# A minibinder interface on a Piscirickettsiaceae thioesterase

A histidine on a target loop, touched by both a glutamate and a phenylalanine of the binder, marks this site on a thioesterase family protein from Piscirickettsiaceae. All structures and effects on binding described here come from computation, not experiment.

Target sequence: MSIQSYLKTINQTPHAKKLNITLVSHGETSTTLKLPFSKQIIGDCVNNYIHSGAVSTAIDTACGAAILQAQNNLRAMATLDLRIDHIRPAASGADINVYADCYHLTHTIAFVRASAYTDDINSPIATAVGSFMRSNKQFPVQ

Starting minibinder: SISETELEFNRAFLEQNRELAEGLAEDDDNDDRIVVSELTVEIDRRGRVLRTTLRNTIEPRPPRQ

Modelled complex:
């Protein structure tokens, strides 16, 4: 429920609406989101690879959702830093899964890691680490 | 080099994150602070993106000009 409210909030911008990021599953401190294939996000006309900015957005969104799982409340957050290594391009036609885990919380900061993959999480197309600031404000419920 | 549409997607990613960070900084009862957002995109010689780094820094508002 709280992840769905978070996705609704994030998906209000024109950029996020193009991406149509959806929830696949979640754990106690983790989530897996999906970036569905769309021709609107293809960045390389020769090889039809997906825009790196679309993958980066999906990773950032999944990290925020993982933080919601780990903190088990609706405190709002925003990215402080996020480093994404683009290991290999994602071929067109494939949905991209992003697994993210919040592995540490302080009162004001959450620490995250993520992997983006098409078929096999052990063969990721991108990996990331980062941190988010945590606010005393809450995301809107429902 | 990196394509114009690739730049557009990266710019949109940066702008969305900057706006969120600014909203939270204001909500922390500190009107004298600003958010400085930086997005670095490292590419190889063929224009393939290798690394993206996003950093938001909260700084004191500069003195009046």
């Amino acid at each position: 429920m709280s992840i769905q409210s978070y996705l609704k909030t994030i998906n209000q911008t024109p950029h996020a609406k193009k991406l149509n990021i959806t929830l696949v599953s979640h754990g106690e401190t983790s989530t897996t989101l999906k970036l569905p294939f769309s021709k609107q996000i293809i960045g390389d006309c020769v090889n039809n690879y997906i825009h790196s900015g679309a993958v980066s957005t999906a990773i950032d969104t999944a990290c925020g959702a993982a933080i919601l799982q780990a903190q088990n409340n609706l405190r709002a957050m925003a990215t402080l830093d996020l480093r994404i290594d683009h290991i290999r391009p994602a071929a067109s036609g494939a949905d991209i899964n992003v697994y993210a885990d919040c592995y540490h919380l302080t009162h004001t900061i959450a620490f995250v890691r993520a992997s983006a993959y098409t078929d096999d999480i052990n063969s990721p197309i991108a990996t990331a680490v980062g941190s988010f600031m945590r606010s005393n404000k809450q995301f809107p419920v429902q | 080099s990196i394509s114009e549409t690739e730049l557009e997607f990266n710019r949109a990613f940066l702008e969305q994150n900057r706006e969120l960070a600014e909203g939270l900084a204001e909500d922390d009862d500190n009107d004298d602070r600003i958010v400085v957002s930086e997005l670095t995109v490292e590419i190889d010689r063929r224009g393939r993106v290798l690394r993206t780094t996003l950093r938001n820094t909260i700084e004191p508002r500069p003195p009046r000009q």

The binder's first helix places Glu6 and Phe9 against that histidine, target His51, and runs past target Asp60 to a largely nonpolar patch around Met77, Ala78 and Met133. Its second strand pairs through backbone hydrogen bonds with target Leu80, Leu82, Ile84 and His86.

Each candidate is built on the template, the best design so far, which is initially the starting sequence. Substitutions come in pairs, so outcomes belong to the pair.

## The early helix and the paired strand

The variant with asparagine 10 to arginine and isoleucine 58 to threonine is dropped, with weaker predicted binding. Arg10 gains a hydrogen bond to target Ser52, and position 58 makes no lasting contact either way. Binder Gln16 and Arg48 lose hydrogen bonds, which may outweigh the gain.

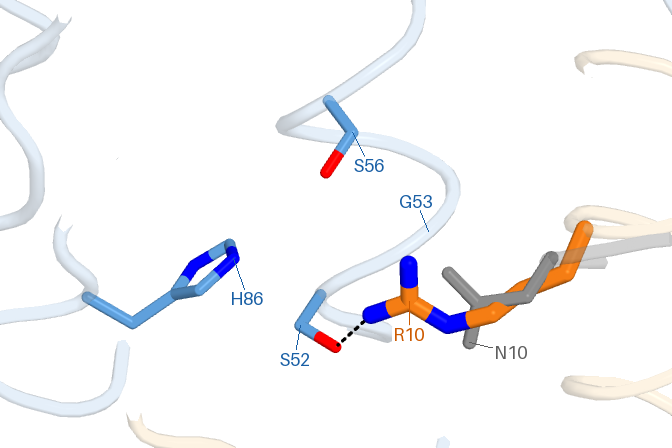
Asparagine 10 to arginine near target Ser52 and Gly53, with the old side chain gray, the new one orange and target residues blue. Throughout, dashed lines are the polar contacts of just the one model drawn; the text goes by what most predictions agree on, which may be fewer bonds.

Checked in silico, asparagine 10 to arginine with alanine 12 to isoleucine looks like a downgrade. Arg10 only grazes target Ser52, while Ile12 keeps alanine's contact with target His15 and binder Phe9 loses its own. Arginine recurs in both weaker candidates, suggesting a poor fit, though it is never tested alone.

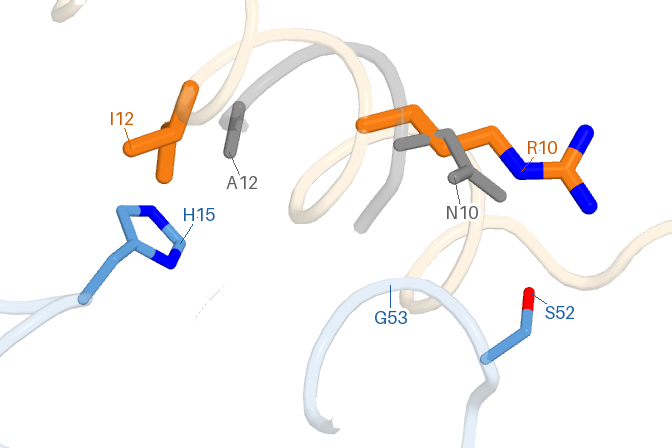
Alanine 12 to isoleucine and asparagine 10 to arginine, with target His15, Ser52 and Gly53.

Versus the template, phenylalanine 9 to histidine with asparagine 10 to leucine is predicted to bind about equally well. His9 preserves the ring's contacts except with target Ala54, and Leu10 rests against target Gly53. One flat ring plausibly stands in for another.

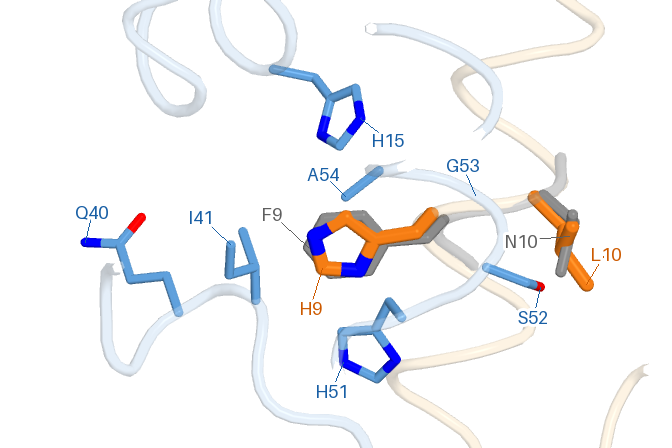
Phenylalanine 9 to histidine and asparagine 10 to leucine, with target His15, Ile41, His51 and Gly53.

The variant with phenylalanine 13 to tyrosine and leucine 50 to alanine shows no predicted gain or loss. Tyr13 adds a hydrogen bond to target Asp60, perhaps only repaying the cost of displacing water. Position 50 holds target His86 through its backbone, which alanine preserves.

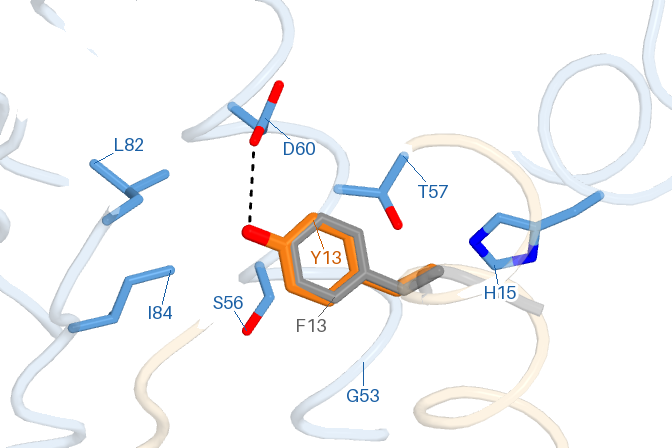
Phenylalanine 13 to tyrosine beside target Ser56, Thr57 and Asp60.

In the model, glutamate 6 to lysine with aspartate 28 to valine looks like a step down. Lys6 still touches target His51 but gives up glutamate's hydrogen bonds to the side chain and backbone of target Ser52. Position 28 has no stable contact, so losing these bonds is the likelier cause.

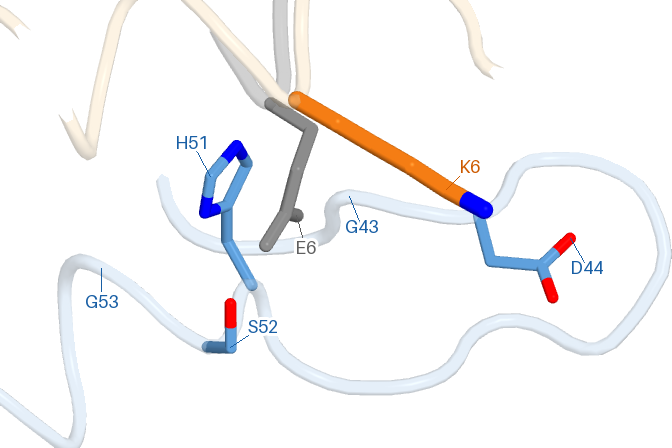
Glutamate 6 to lysine near target His51 and Ser52.

Against the template, alanine 12 to glutamine with leucine 54 to methionine is expected to bind similarly. Gln12 adds a hydrogen bond to target His15, while Met54 keeps the strand pairing but loses contact with target Thr79. The effects may cancel.

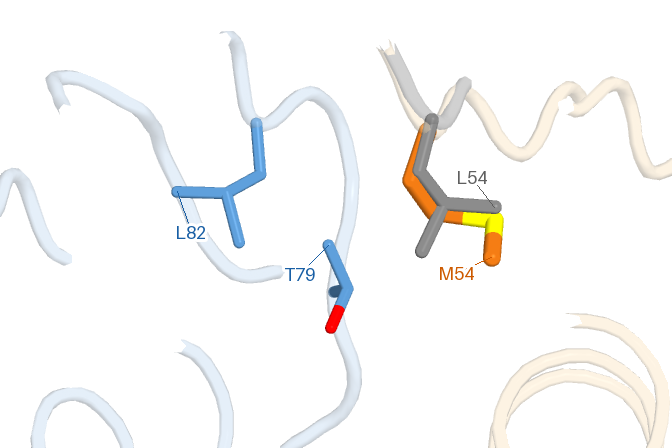
Leucine 54 to methionine beside target Thr79 and Leu82.

The variant with asparagine 17 to glutamine and threonine 52 to lysine is discarded, with far weaker predicted binding. Gln17 retains the hydrogen bonds to target Asp60 and Thr79. Lys52 trades a bond to target His86 for one to Ser52, and binder Phe9 and Phe13 lose some packing. A long, charged side chain may crowd the neighboring helix.

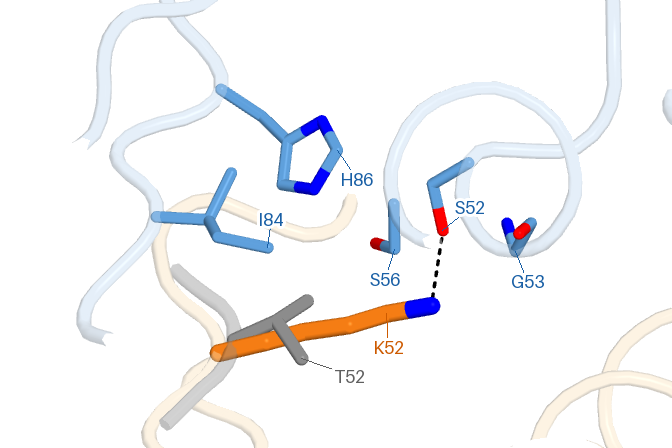
Threonine 52 to lysine among target Ser52, Ile84 and His86.

Checked computationally, valine 49 to phenylalanine with threonine 52 to tryptophan looks like a downgrade. Phe49 keeps valine's partners. Trp52 lies against target Ser56, Leu82 and Ile84, but the bond to His86 disappears and binder Phe9 and Phe13 again lose some original contacts. Position 52 appears to suit a small polar residue.

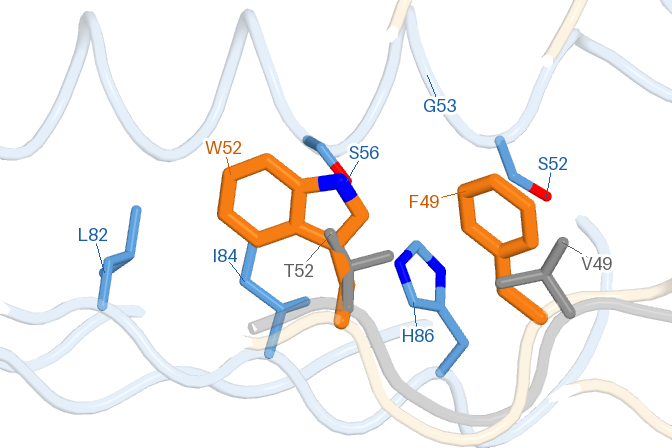
Threonine 52 to tryptophan and valine 49 to phenylalanine, with target Ser52, Ser56, Ile84 and His86.

## The helix faces and the interface rim

Relative to the template, glutamate 15 to aspartate with glutamate 38 to threonine has about the same predicted binding. Neither position engages the target consistently before or after, which fits the result.

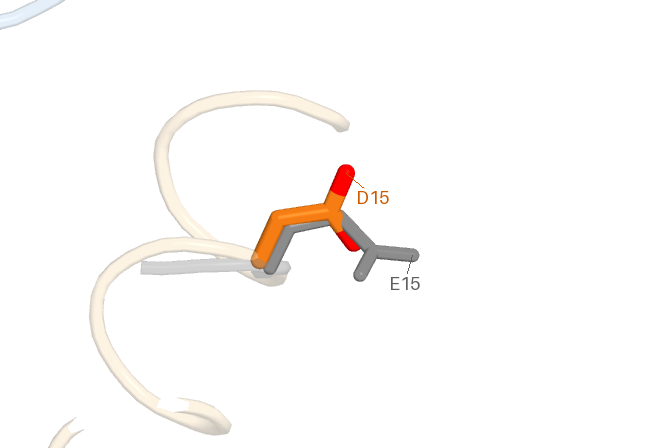
Glutamate 15 to aspartate, with no target residue near enough to show.

The variant with phenylalanine 9 to glutamine and glutamine 16 to histidine is computed to bind about as before. Gln9 retains only the contact with target His51, while His16 keeps the bond to target Thr13 and adds packing against Ile10 and His15. Compensation is possible, so phenylalanine is not necessarily dispensable.

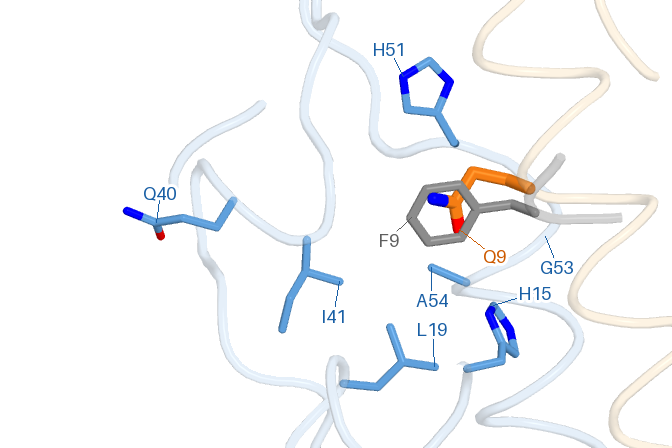
Phenylalanine 9 to glutamine among target His15, Ile41, His51 and Ala54.

In silico, leucine 50 to valine with arginine 55 to phenylalanine looks like a wash. Val50 keeps the backbone bond to target His86, as alanine did, and Phe55 settles against target Asp81 without evident benefit. The starting design remains the template.

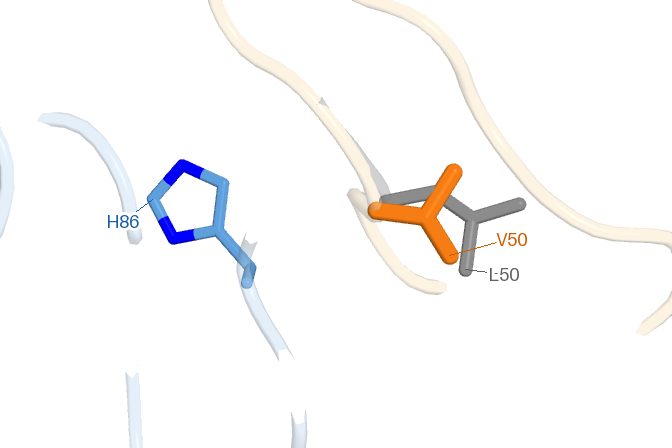
Leucine 50 to valine beside target His86.

Versus the template, glutamine 16 to methionine with leucine 24 to valine is predicted to bind better. Met16 gives up the hydrogen bond to target Thr13 but packs against both Thr13 and Thr57, whose methyl groups may suit its flexible, nonpolar chain. The smaller Val24 still covers target Met77, Ala78 and Met133. Both substitutions enter the template.

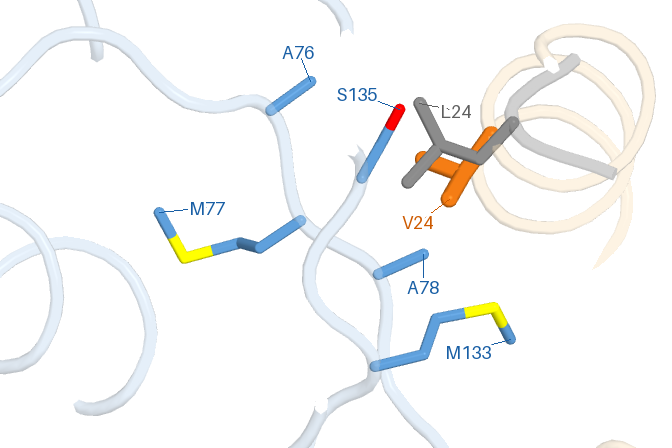
Leucine 24 to valine near target Met77, Ala78 and Met133.

The variant with glutamate 6 to arginine and threonine 53 to aspartate is dropped, with far weaker modelled binding. Like lysine, Arg6 cannot accept hydrogen bonds as glutamate does and loses target Ser52, as does binder Asn10. Position 53 remains marginal, again pointing to position 6.

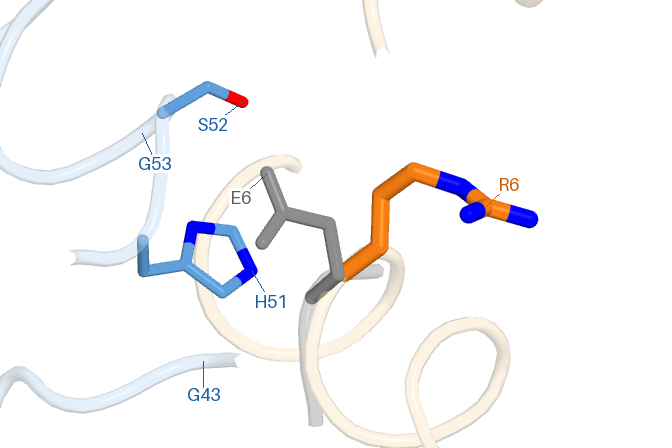
Glutamate 6 to arginine near target His51 and Ser52.

Checked in silico, alanine 12 to glycine with aspartate 27 to isoleucine looks like an upgrade. Gly12 scarcely reaches target His15, and Ile27 abandons aspartate's hydrogen bond to target Ser135 and its contact with Lys137. These losses do not explain the improvement. Both substitutions carry forward.

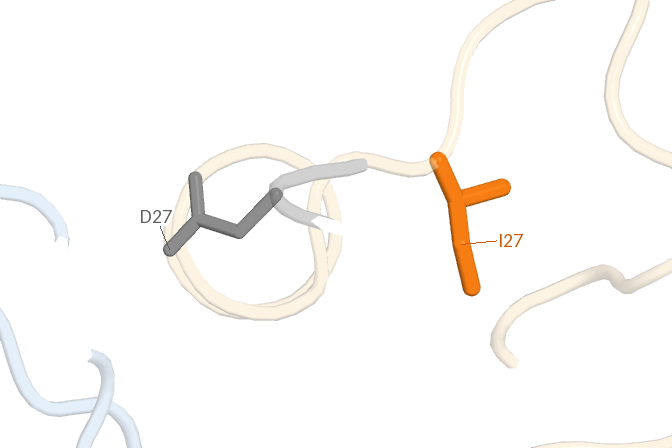
Aspartate 27 to isoleucine, with the old binder overlaid on the new pose and no target residue near enough to show.

## The strand edge and the helix ends

Against the template, valine 49 to leucine with asparagine 56 to aspartate is expected to bind worse. Leu49 still meets target Ser52 and His86. Asp56 stays paired with target Leu80 but loses the hydrogen bond to the Thr79 backbone, plausibly because it lacks asparagine's amide donor.

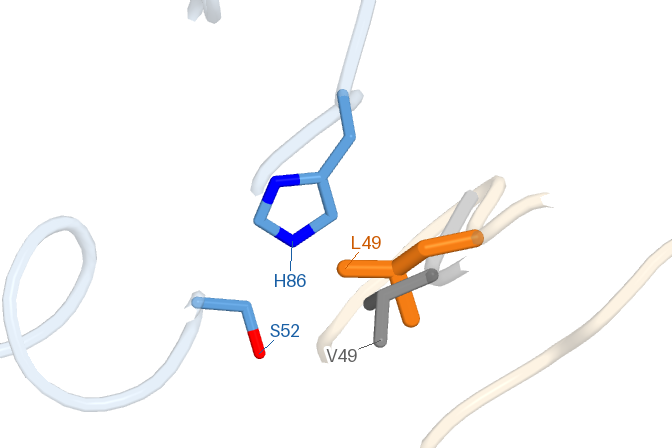
Valine 49 to leucine beside target Ser52 and His86.

The variant with methionine 16 to valine and valine 24 to tyrosine is rejected, with far weaker predicted binding. Val16 no longer reaches target Thr57, and Tyr24 exchanges target Met133 for Phe139. Lost reach at 16, excess bulk at 24 or both may be responsible.

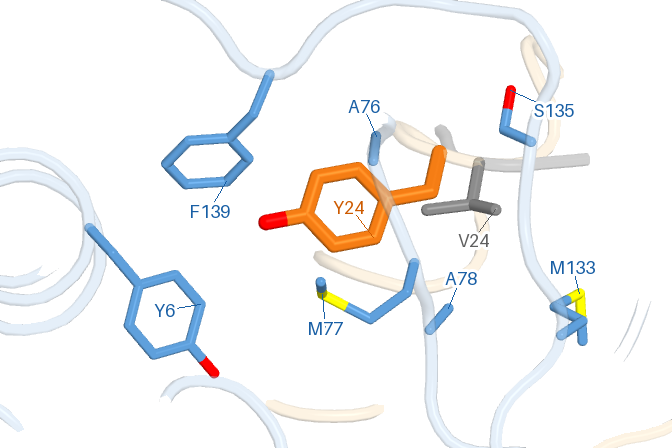
Valine 24 to tyrosine among target Met77, Ala78, Met133 and Phe139.

In the model, alanine 25 to leucine with arginine 45 to glutamate looks like a step up. Leu25 reaches target Met133, plausibly extending the nonpolar interface, while position 45 stays out of steady contact. Binder Leu20 also meets target Ile10, and binder Glu26 forms a salt bridge with target Lys137. Both substitutions join the template.

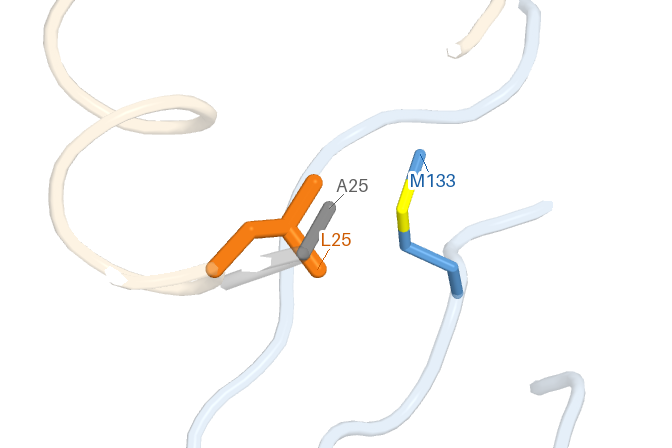
Alanine 25 to leucine beside target Met133.

Versus the template, threonine 5 to serine with arginine 55 to lysine is predicted to bind about equally well. Ser5 gains a hydrogen bond to target His51 while Lys55 draws back from target Asp81, possibly an even trade. Neither is retained.

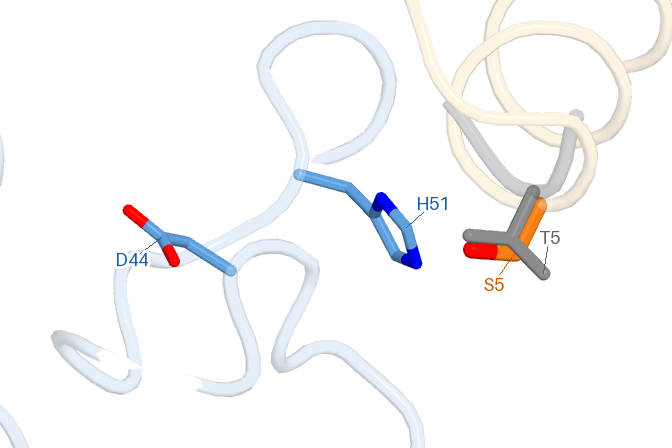
Threonine 5 to serine near target Asp44 and His51.

## The whole interface

The best design carries Gly12, Met16, Val24, Leu25, Ile27 and Glu45. It is predicted to bind far better than the start, and its interface is modelled with confidence.

Final sequence: SISETELEFNRGFLEMNRELAEGVLEIDDNDDRIVVSELTVEIDERGRVLRTTLRNTIEPRPPRQ

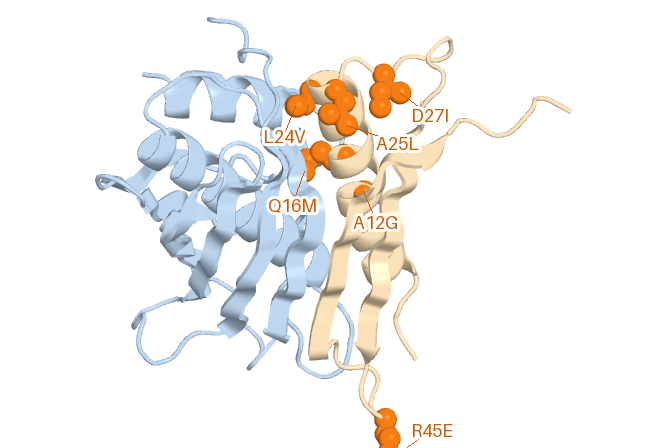
The final complex, with the target pale blue, the binder pale orange and side chains that differ from the start as orange spheres.

The predictions favor a binder strand whose backbone at positions 50, 52, 54 and 56 pairs with the target. Along it, they favor a small hydroxyl side chain at 52 for target His86 and an amide at 56 for the target Thr79 backbone, while positions 50 and 55 appear tolerant. Binder Arg51 supplies a salt bridge to target Asp85, though it is never varied.

On the helix, the favored arrangement has glutamate at 6 for target His51 and Ser52, an aromatic ring at 13, and an amide at 17 for target Asp60 and Thr79. Binder Phe9 packs near target Ile41, although paired substitutions there are tolerated. Farther along, the models prefer a long nonpolar residue at 16, a compact one at 24 and leucine at 25 against target Met133.

Subject to the uncertainty of paired substitutions, the predictions argue against positive charge at binder positions 6 and 10, long or bulky residues at 52, leucine at 49 with aspartate at 56, and valine at 16 with tyrosine at 24.